# Minibinder variants against high-potential iron-sulfur protein

The target was high-potential iron-sulfur protein.

Target sequence: MTTRRTFIKTTAKLGLIPLLPVSMLSQGAENICTTKITTDDPVAKALRYIEDATQAVRSDKMGVTATDQLCSNCQFYTVSTSDAAWGECKLFQCRLVVGAGWCAGWVPI

Starting binder: DSEDDEEAIEEVEKLLDLAQKMAMEVKKGAKGKSKEELRKEAKKVEKEFAEKIKDAPKYAAEIAMRHIKLLLEIIIEKA

Computed backbone of the complex, before any changes:
């Protein structure tokens, strides 16, 4: 029986479960984003999300040439720790996007 | 059909541009202001933006409101 996925932030190494208020104070949200967005998603369609940025119709924005714009260099992007080709995008509410992709909500860092 | 989709996407993109411009004005004026002052300004900008886009299609307005809120949060956090 393996329950490691259930308690990845347990820090059971402290060994004092009844006296772990400090551990509870460090209990930031355990929301790891793992769901990859699909291009059929209504939000993805509305933002013209595409997994290959070279297929996107882009315009120069805020001093950045259109062809340089990628999800991976977008202000809202945080690369995933489990798959470097994907990352969380705040515009898609805890969904992963392809870092080499693009969407209309792109803004520079 | 496909033209209707293209028009709806163009509307979203217009609202995103406005959100970015309004958020950038807050960023430009952030120098010398406390985070509390910036939060107050951000709330005003959010309300002003919501009023400017009140006639937009619901799906576009929801996306755009999320966008400007996130931009303002980043501006405040980095102030």
């Amino acid at each position: 029986m393996t329950t490691r996925r259930t308690f990845i932030k347990t820090t059971a190494k402290l060994g004092l479960i009844p006296l772990l208020p400090v551990s509870m104070l460090s209990q930031g949200a355990e929301n790891i984003c793992t769901t990859k967005i699909t291009t059929d998603d209504p939000v993805a369609k509305a933002l013209r999300y595409i997994e290959d940025a070279t297929q996107a119709v882009r315009s120069d924005k805020m001093g950045v040439t259109a062809t340089d714009q990628l999800c991976s260099n977008c202000q809202f992007y945080t690369v995933s720790t489990s798959d470097a080709a994907w990352g969380e995008c705040k515009l898609f509410q805890c969904r992963l996007v392809v870092g080499a992709g693009w969407c209309a909500g792109w803004v520079p860092i | 059909d496909s033209e209707d989709d293209e028009e709806a996407i163009e509307e979203v993109e217009k609202l995103l541009d406005l959100a970015q411009k309004m958020a950038m004005e807050v960023k430009k004026g952030a120098k010398g202001k406390s985070k509390e002052e910036l939060r107050k300004e951000a709330k005003k900008v959010e309300k002003e933006f919501a009023e400017k886009i009140k006639d937009a299609p619901k799906y576009a307005a929801e996306i755009a409101m999320r966008h400007i809120k996130l931009l303002l949060e980043i501006i405040i956090e980095k102030a």

All structures and outcomes here were predicted by computation, and none came from an experiment.

## 1. Met24Gly

Met24, on the binder's first helix, rested against target Met62. When Met24Gly was modeled, the stability of the complex was essentially unaffected, and the starting design stayed. Glycine had no lasting contact with the target, which suggested that the methionine pairing contributed little.

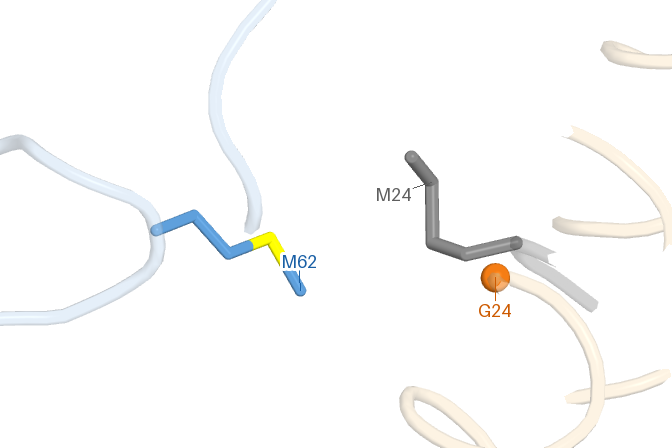
Met24Gly beside target Met62, with the old side chain in gray, the new one in orange and the target's residues in blue. Throughout, dashed lines are the polar contacts of just the one model drawn; the description keeps to bonds found in a majority of the models.

## 2. Leu16Gly and Arg66Gln

Binder Leu16, on helix 1, lay against target Ala104. Binder Arg66, on helix 3, hydrogen-bonded to the backbone of target Lys90 and touched Gln93. With Leu16Gly and Arg66Gln in place, the binder was predicted to underperform the start, and neither was kept. The mutant could not be placed reliably on the target. Glycine removes a hydrophobic side chain and tends to weaken helices, but either mutation could have been responsible.

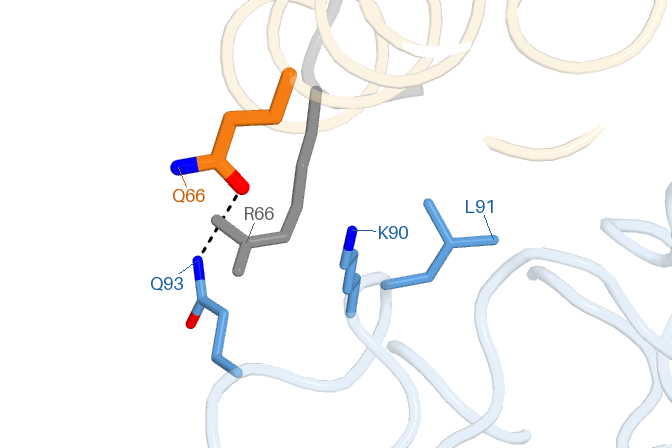
Arg66Gln with target Lys90, Leu91 and Gln93.

## 3. Ile74Gly

Ile74, on binder helix 3, contacted target Gln75 and Phe76. The predicted grip of the Ile74Gly mutant tightened, making it the best design so far. Gly74 only grazed Gln75, while binder Arg66 gained contact with target Leu91. Removing the branched side chain may have let the helix settle more comfortably against the target.

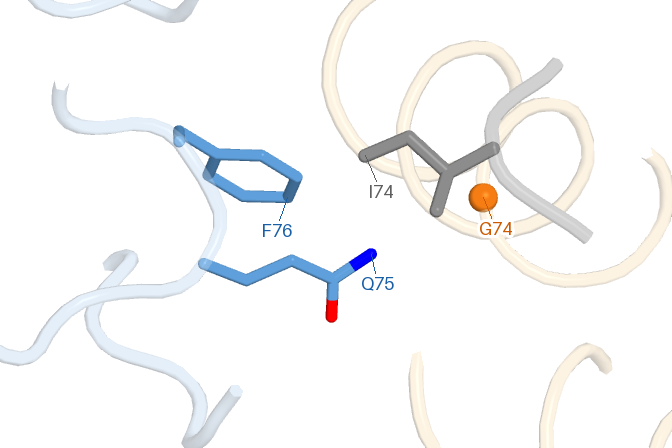
Ile74Gly with target Gln75 and Phe76.

## 4. Leu16Ala and Arg66Lys

Binder Leu16 touched target Ala104, while binder Arg66 now lay against target Leu91 and Gln93 and hydrogen-bonded to the Leu91 backbone. When Leu16Ala and Arg66Lys were modeled, the complex was destabilized, so both were dropped. Ala16 scarcely reached Ala104, and Lys66 bonded to the backbone of target Lys90 instead. The binder shifted, forming hydrogen bonds from its Gln20 to target Lys61 and from its Lys78 to the backbone of target Ile109. These apparently did not make up for the lost packing.

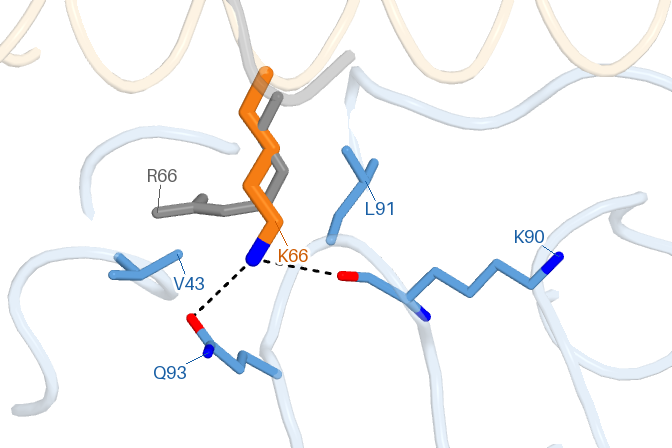
Arg66Lys with target Val43, Lys90, Leu91 and Gln93.

## 5. Met24Leu and Arg66His

Binder Met24 met target Met62, and binder Arg66 engaged target Leu91 and Gln93. With Met24Leu and Arg66His in place, the binder was predicted to match the best design so far, which stayed unchanged. Leu24 made no consistent contact, and His66 touched Leu91 without the backbone hydrogen bond. Arginine therefore seemed replaceable, pointing to the loss of binder Leu16 as the likelier problem in mutants 2 and 4.

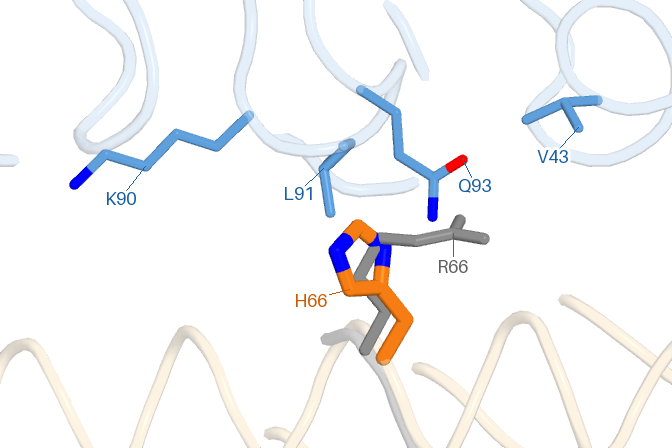
Arg66His with target Val43, Lys90, Leu91 and Gln93.

## 6. Glu13Asp

Glu13, on binder helix 1, formed a salt bridge with target Arg48 and touched Ala104. The computed grip of the Glu13Asp mutant neither tightened nor loosened, so glutamate stayed. Asp13 lay against Arg48 and preserved the bridge, suggesting that charge mattered more than length. Binder Tyr59 also gained contact with target Pro42 and hydrogen bonds to the Pro42 and Val43 backbones, with no net benefit.

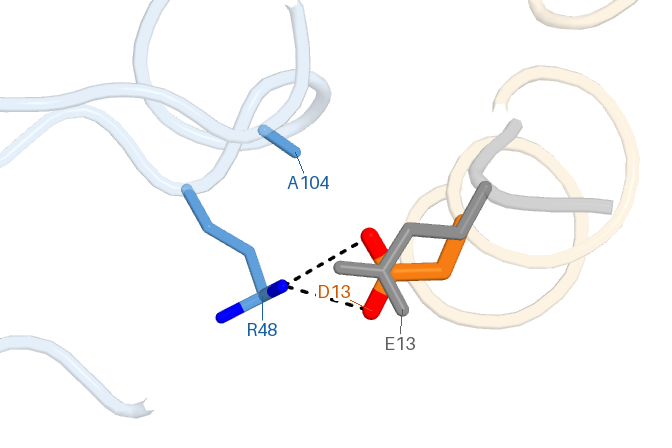
Glu13Asp with target Arg48 and Ala104.

## 7. Gln20Trp

Gln20, on binder helix 1, sat against target Met62 and Val107. Modeling Gln20Trp left the complex about as stable as before, and the mutation was not kept. Tryptophan retained those neighbors and reached target Pro108. However, binder Leu16, Met24 and His67 lost touch with target Ala104, Met62 and Leu91, respectively. The bulky ring seemed to trade existing contacts for new surface.

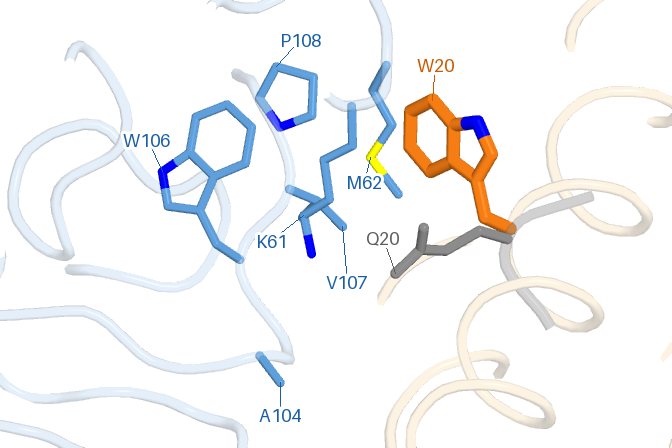
Gln20Trp with target residues including Met62, Val107 and Pro108.

## 8. Ile75Leu

Ile75, on binder helix 3, had no persistent contact with the target. With Ile75Leu in place, predicted binding was level with the best design so far, and isoleucine remained. Leucine did not engage the target either, so this conservative swap probably had little to act on.

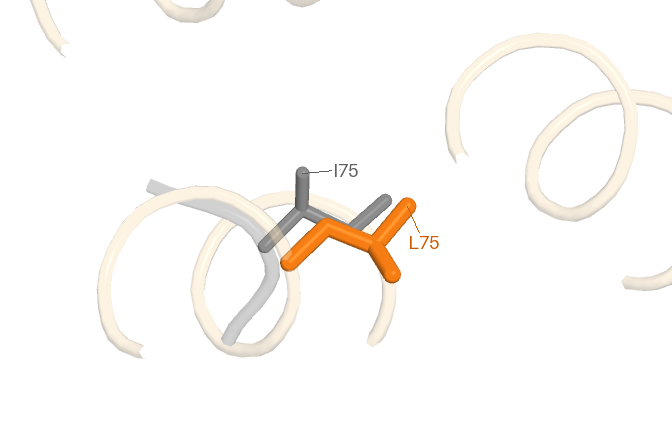
Ile75Leu, with no target residue near enough to be drawn.

## 9. Gln20Glu

Gln20Glu put a negative charge on the binder side chain that touched target Met62 and Val107. The mutant's predicted grip tightened, and Glu20 was carried forward with Gly74. Glutamate kept those contacts, lay against target Lys61 and formed a salt bridge with it. Binder Tyr59 also gained a hydrogen bond to the backbone of target Val43. Since glutamate and glutamine are nearly the same shape, charge pairing was the likeliest explanation.

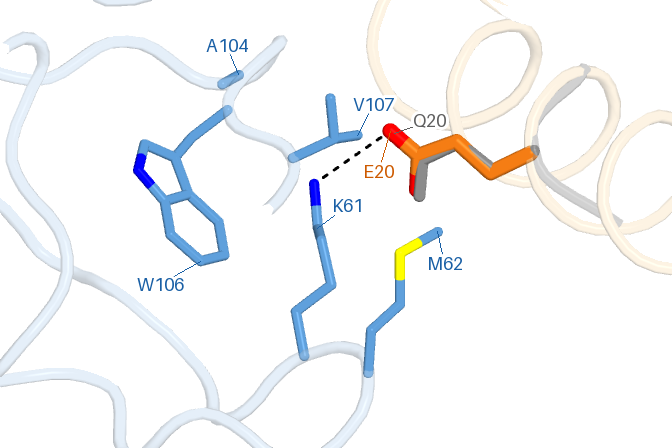
Gln20Glu with target residues including Lys61, Met62 and Val107.

## 10. Leu16Ala

This time binder Leu16, the neighbor of target Ala104, was changed alone. When Leu16Ala was modeled, the complex was destabilized, and leucine was retained. Alanine held no steady contact, probably because a methyl group was too short to fill the space. That agreed with both earlier mutants that shortened this side chain.

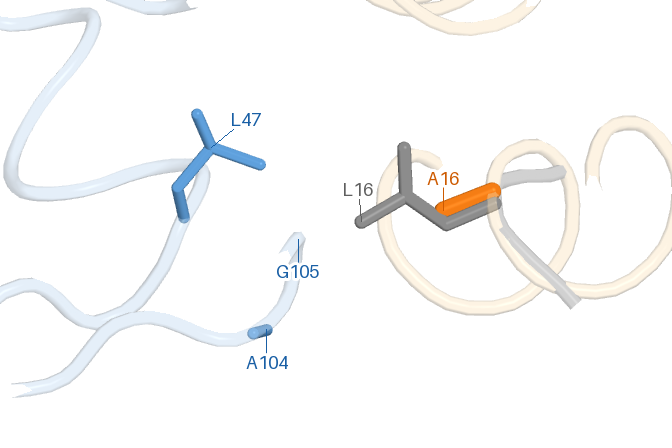
Leu16Ala with target Leu47, Ala104 and Gly105.

## 11. Ile9Ala

Ile9, on binder helix 1, touched target Lys45, Ala46 and Arg48. With Ile9Ala in place, the binder was predicted to outbind the best design so far and replaced it. Ala9 still met Ala46 and Arg48, while binder Asp5 reached target Lys45 and binder Glu6 formed a salt bridge with Arg48. Binder Glu13 lost contact with target Ala104, and binder Tyr59 lost its bond to target Val43. The smaller side chain may have given the nearby acids room to approach the target's basic residues.

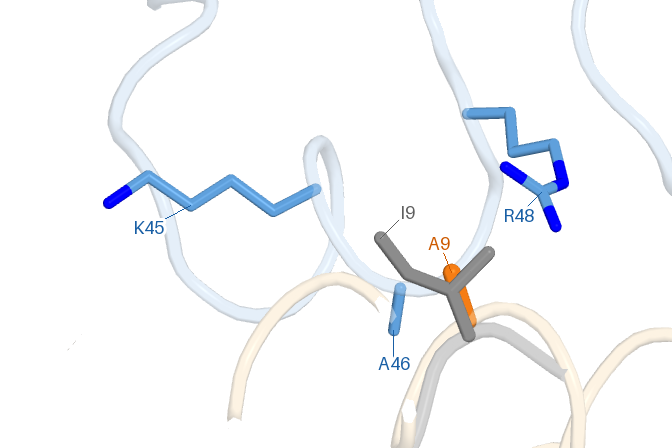
Ile9Ala with target Lys45, Ala46 and Arg48.

## 12. Glu10Tyr

Glu10, on binder helix 1, only brushed target Arg48. The modeled grip of the Glu10Tyr mutant was about the same, and it was set aside. Tyrosine found no regular partner. Binder Glu13 regained target Ala104, while binder Asp5 and Glu6 lost their links to target Lys45 and Arg48, changes that may have roughly canceled.

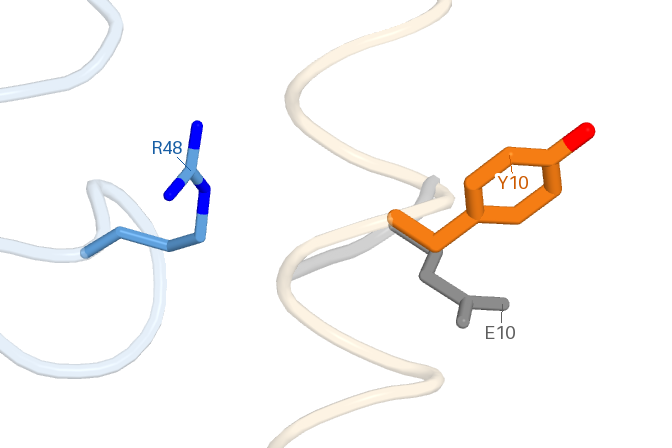
Glu10Tyr with target Arg48.

## 13. Glu20Lys

Binder Glu20 was salt-bridged to target Lys61 and also touched Met62 and Val107. When Glu20Lys was modeled, the complex was strongly destabilized, so glutamate stayed. Lys20 lost that packing and put a positive charge near Lys61. It hydrogen-bonded to the backbone of target Trp106, and binder Glu13 regained target Ala104, but exchanging attraction for repulsion probably outweighed these gains.

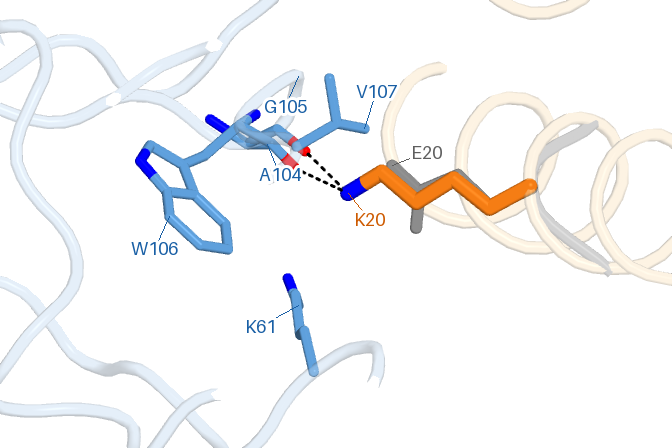
Glu20Lys, with the old binder laid onto the new pose, near target Lys61, Trp106 and Val107.

## 14. Glu13Lys and Glu20Pro

Binder Glu13 and Glu20 formed salt bridges with target Arg48 and Lys61, respectively. With Glu13Lys and Glu20Pro in place, predicted binding fell far below the best design so far, and neither was kept. Lys13 had no stable contact, and Pro20 touched only target Met62. Binder Glu10 picked up a bridge to Arg48, and binder Tyr59 met target Val43 and bonded to its backbone. Losing the original bridges and putting proline in a helix were both plausible costs, but the mutations' effects could not be separated.

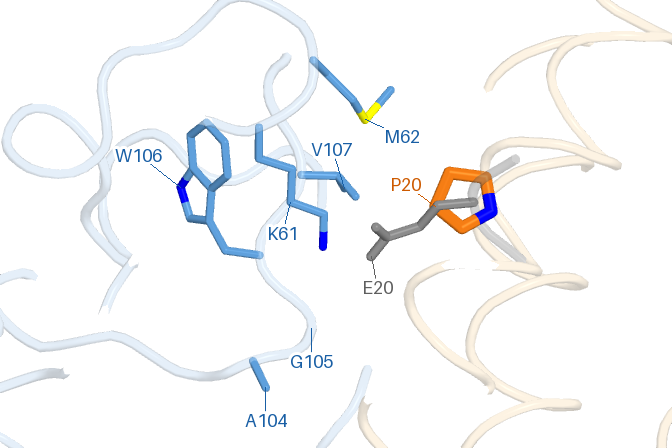
Glu20Pro with target residues including Lys61, Met62 and Val107.

## 15. Ala8Leu and Tyr59Leu

Ala8, on binder helix 1, had no sustained target contact, and Tyr59, on binder helix 3, just skimmed target Ala46. With Ala8Leu and Tyr59Leu together, the predicted grip tightened, and both were carried forward. Leu8 rested on Ala46, Leu59 met target Pro42, and binder Ile63 gained contact with target Val43. Better hydrophobic coverage of this short target helix was the likely reason, though neither leucine was tested alone.

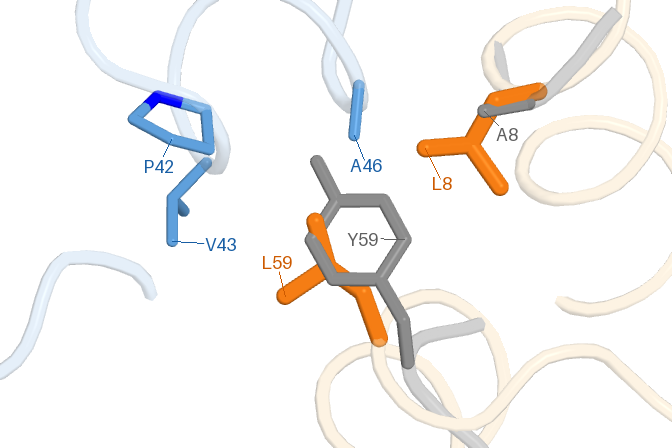
Tyr59Leu and Ala8Leu with target Pro42, Val43 and Ala46.

## 16. Ala9Asp

Binder Ala9 sat against target Ala46 and Arg48. When Ala9Asp was modeled, the complex was destabilized, and alanine was kept. Aspartate touched the same residues without forming a salt bridge, while binder Asp5 and Glu6 lost their bridges to target Lys45 and Arg48. Like isoleucine, it may have been too large for this spot, and its charge may also have repelled the neighboring acids.

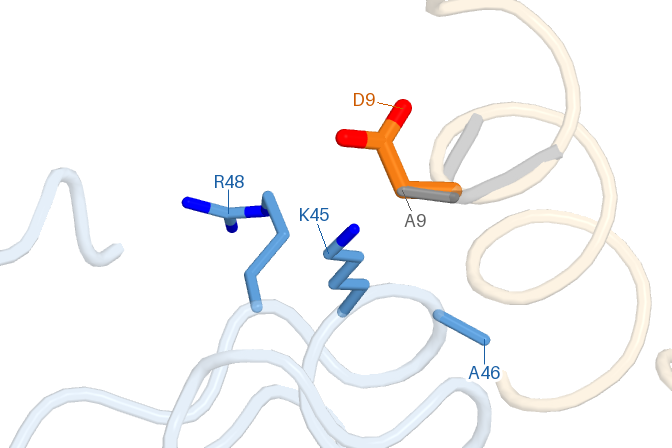
Ala9Asp with target Lys45, Ala46 and Arg48.

## 17. Val12Leu

Val12, on binder helix 1, contacted target Ala46. With Val12Leu in place, the binder was predicted to match the best design so far, so valine stayed. Leucine kept Ala46 and also reached target Leu47, suggesting that there was room for extra bulk but little to gain from it.

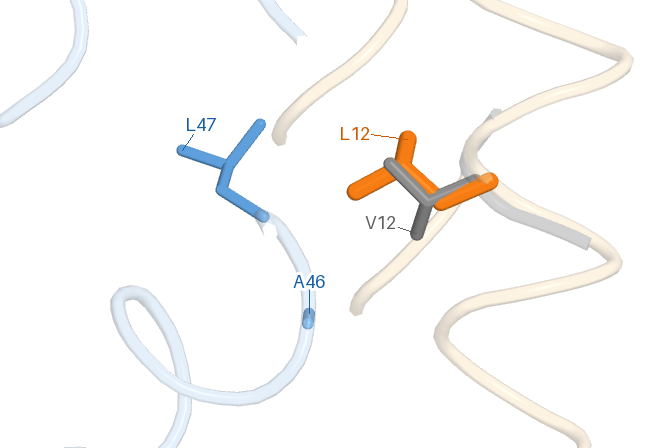
Val12Leu with target Ala46 and Leu47.

## The best design and what the predictions favored

The best design overall was mutant 15, carrying Ala8Leu, Ile9Ala, Gln20Glu, Tyr59Leu and Ile74Gly. Its predicted binding was far better than that of the start, and its interface was modeled with confidence.

Final binder: DSEDDEELAEEVEKLLDLAEKMAMEVKKGAKGKSKEELRKEAKKVEKEFAEKIKDAPKLAAEIAMRHIKLLLEGIIEKA

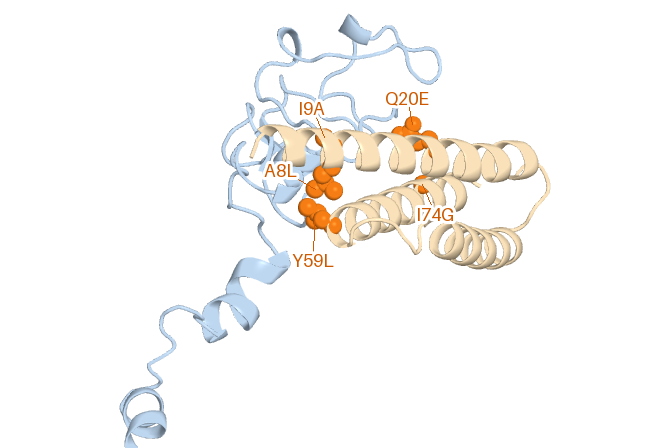
The whole final complex, with the target in pale blue, the binder in pale orange and the side chains that differ from the start as orange spheres.

The predictions favored acids along binder helix 1 facing the target's basic residues: Asp5 opposite Lys45, Glu6 and Glu13 opposite Arg48, and Glu20 opposite Lys61. The evidence was clearest at position 20, while position 13 accepted either acid.

They also favored hydrophobic packing. Binder Leu16 covered target Ala104, and binder Leu8, Val12, Leu59 and Ile63 covered the target helix from Pro42 to Leu47. Binder His67, Leu70 and Leu71 gathered around target Phe76, although they were never varied. Binder Arg66 hydrogen-bonded to target Gln93 and the Leu91 backbone, but histidine was tolerated there alongside Met24Leu. Small residues were preferred at binder positions 9 and 74, and the substitutions tried at 10, 24 and 75 made little difference.

The predictions argued against shortening binder Leu16, placing a positive charge at 20, and putting isoleucine or aspartate at 9. They also strongly disfavored lysine at 13 combined with proline at 20.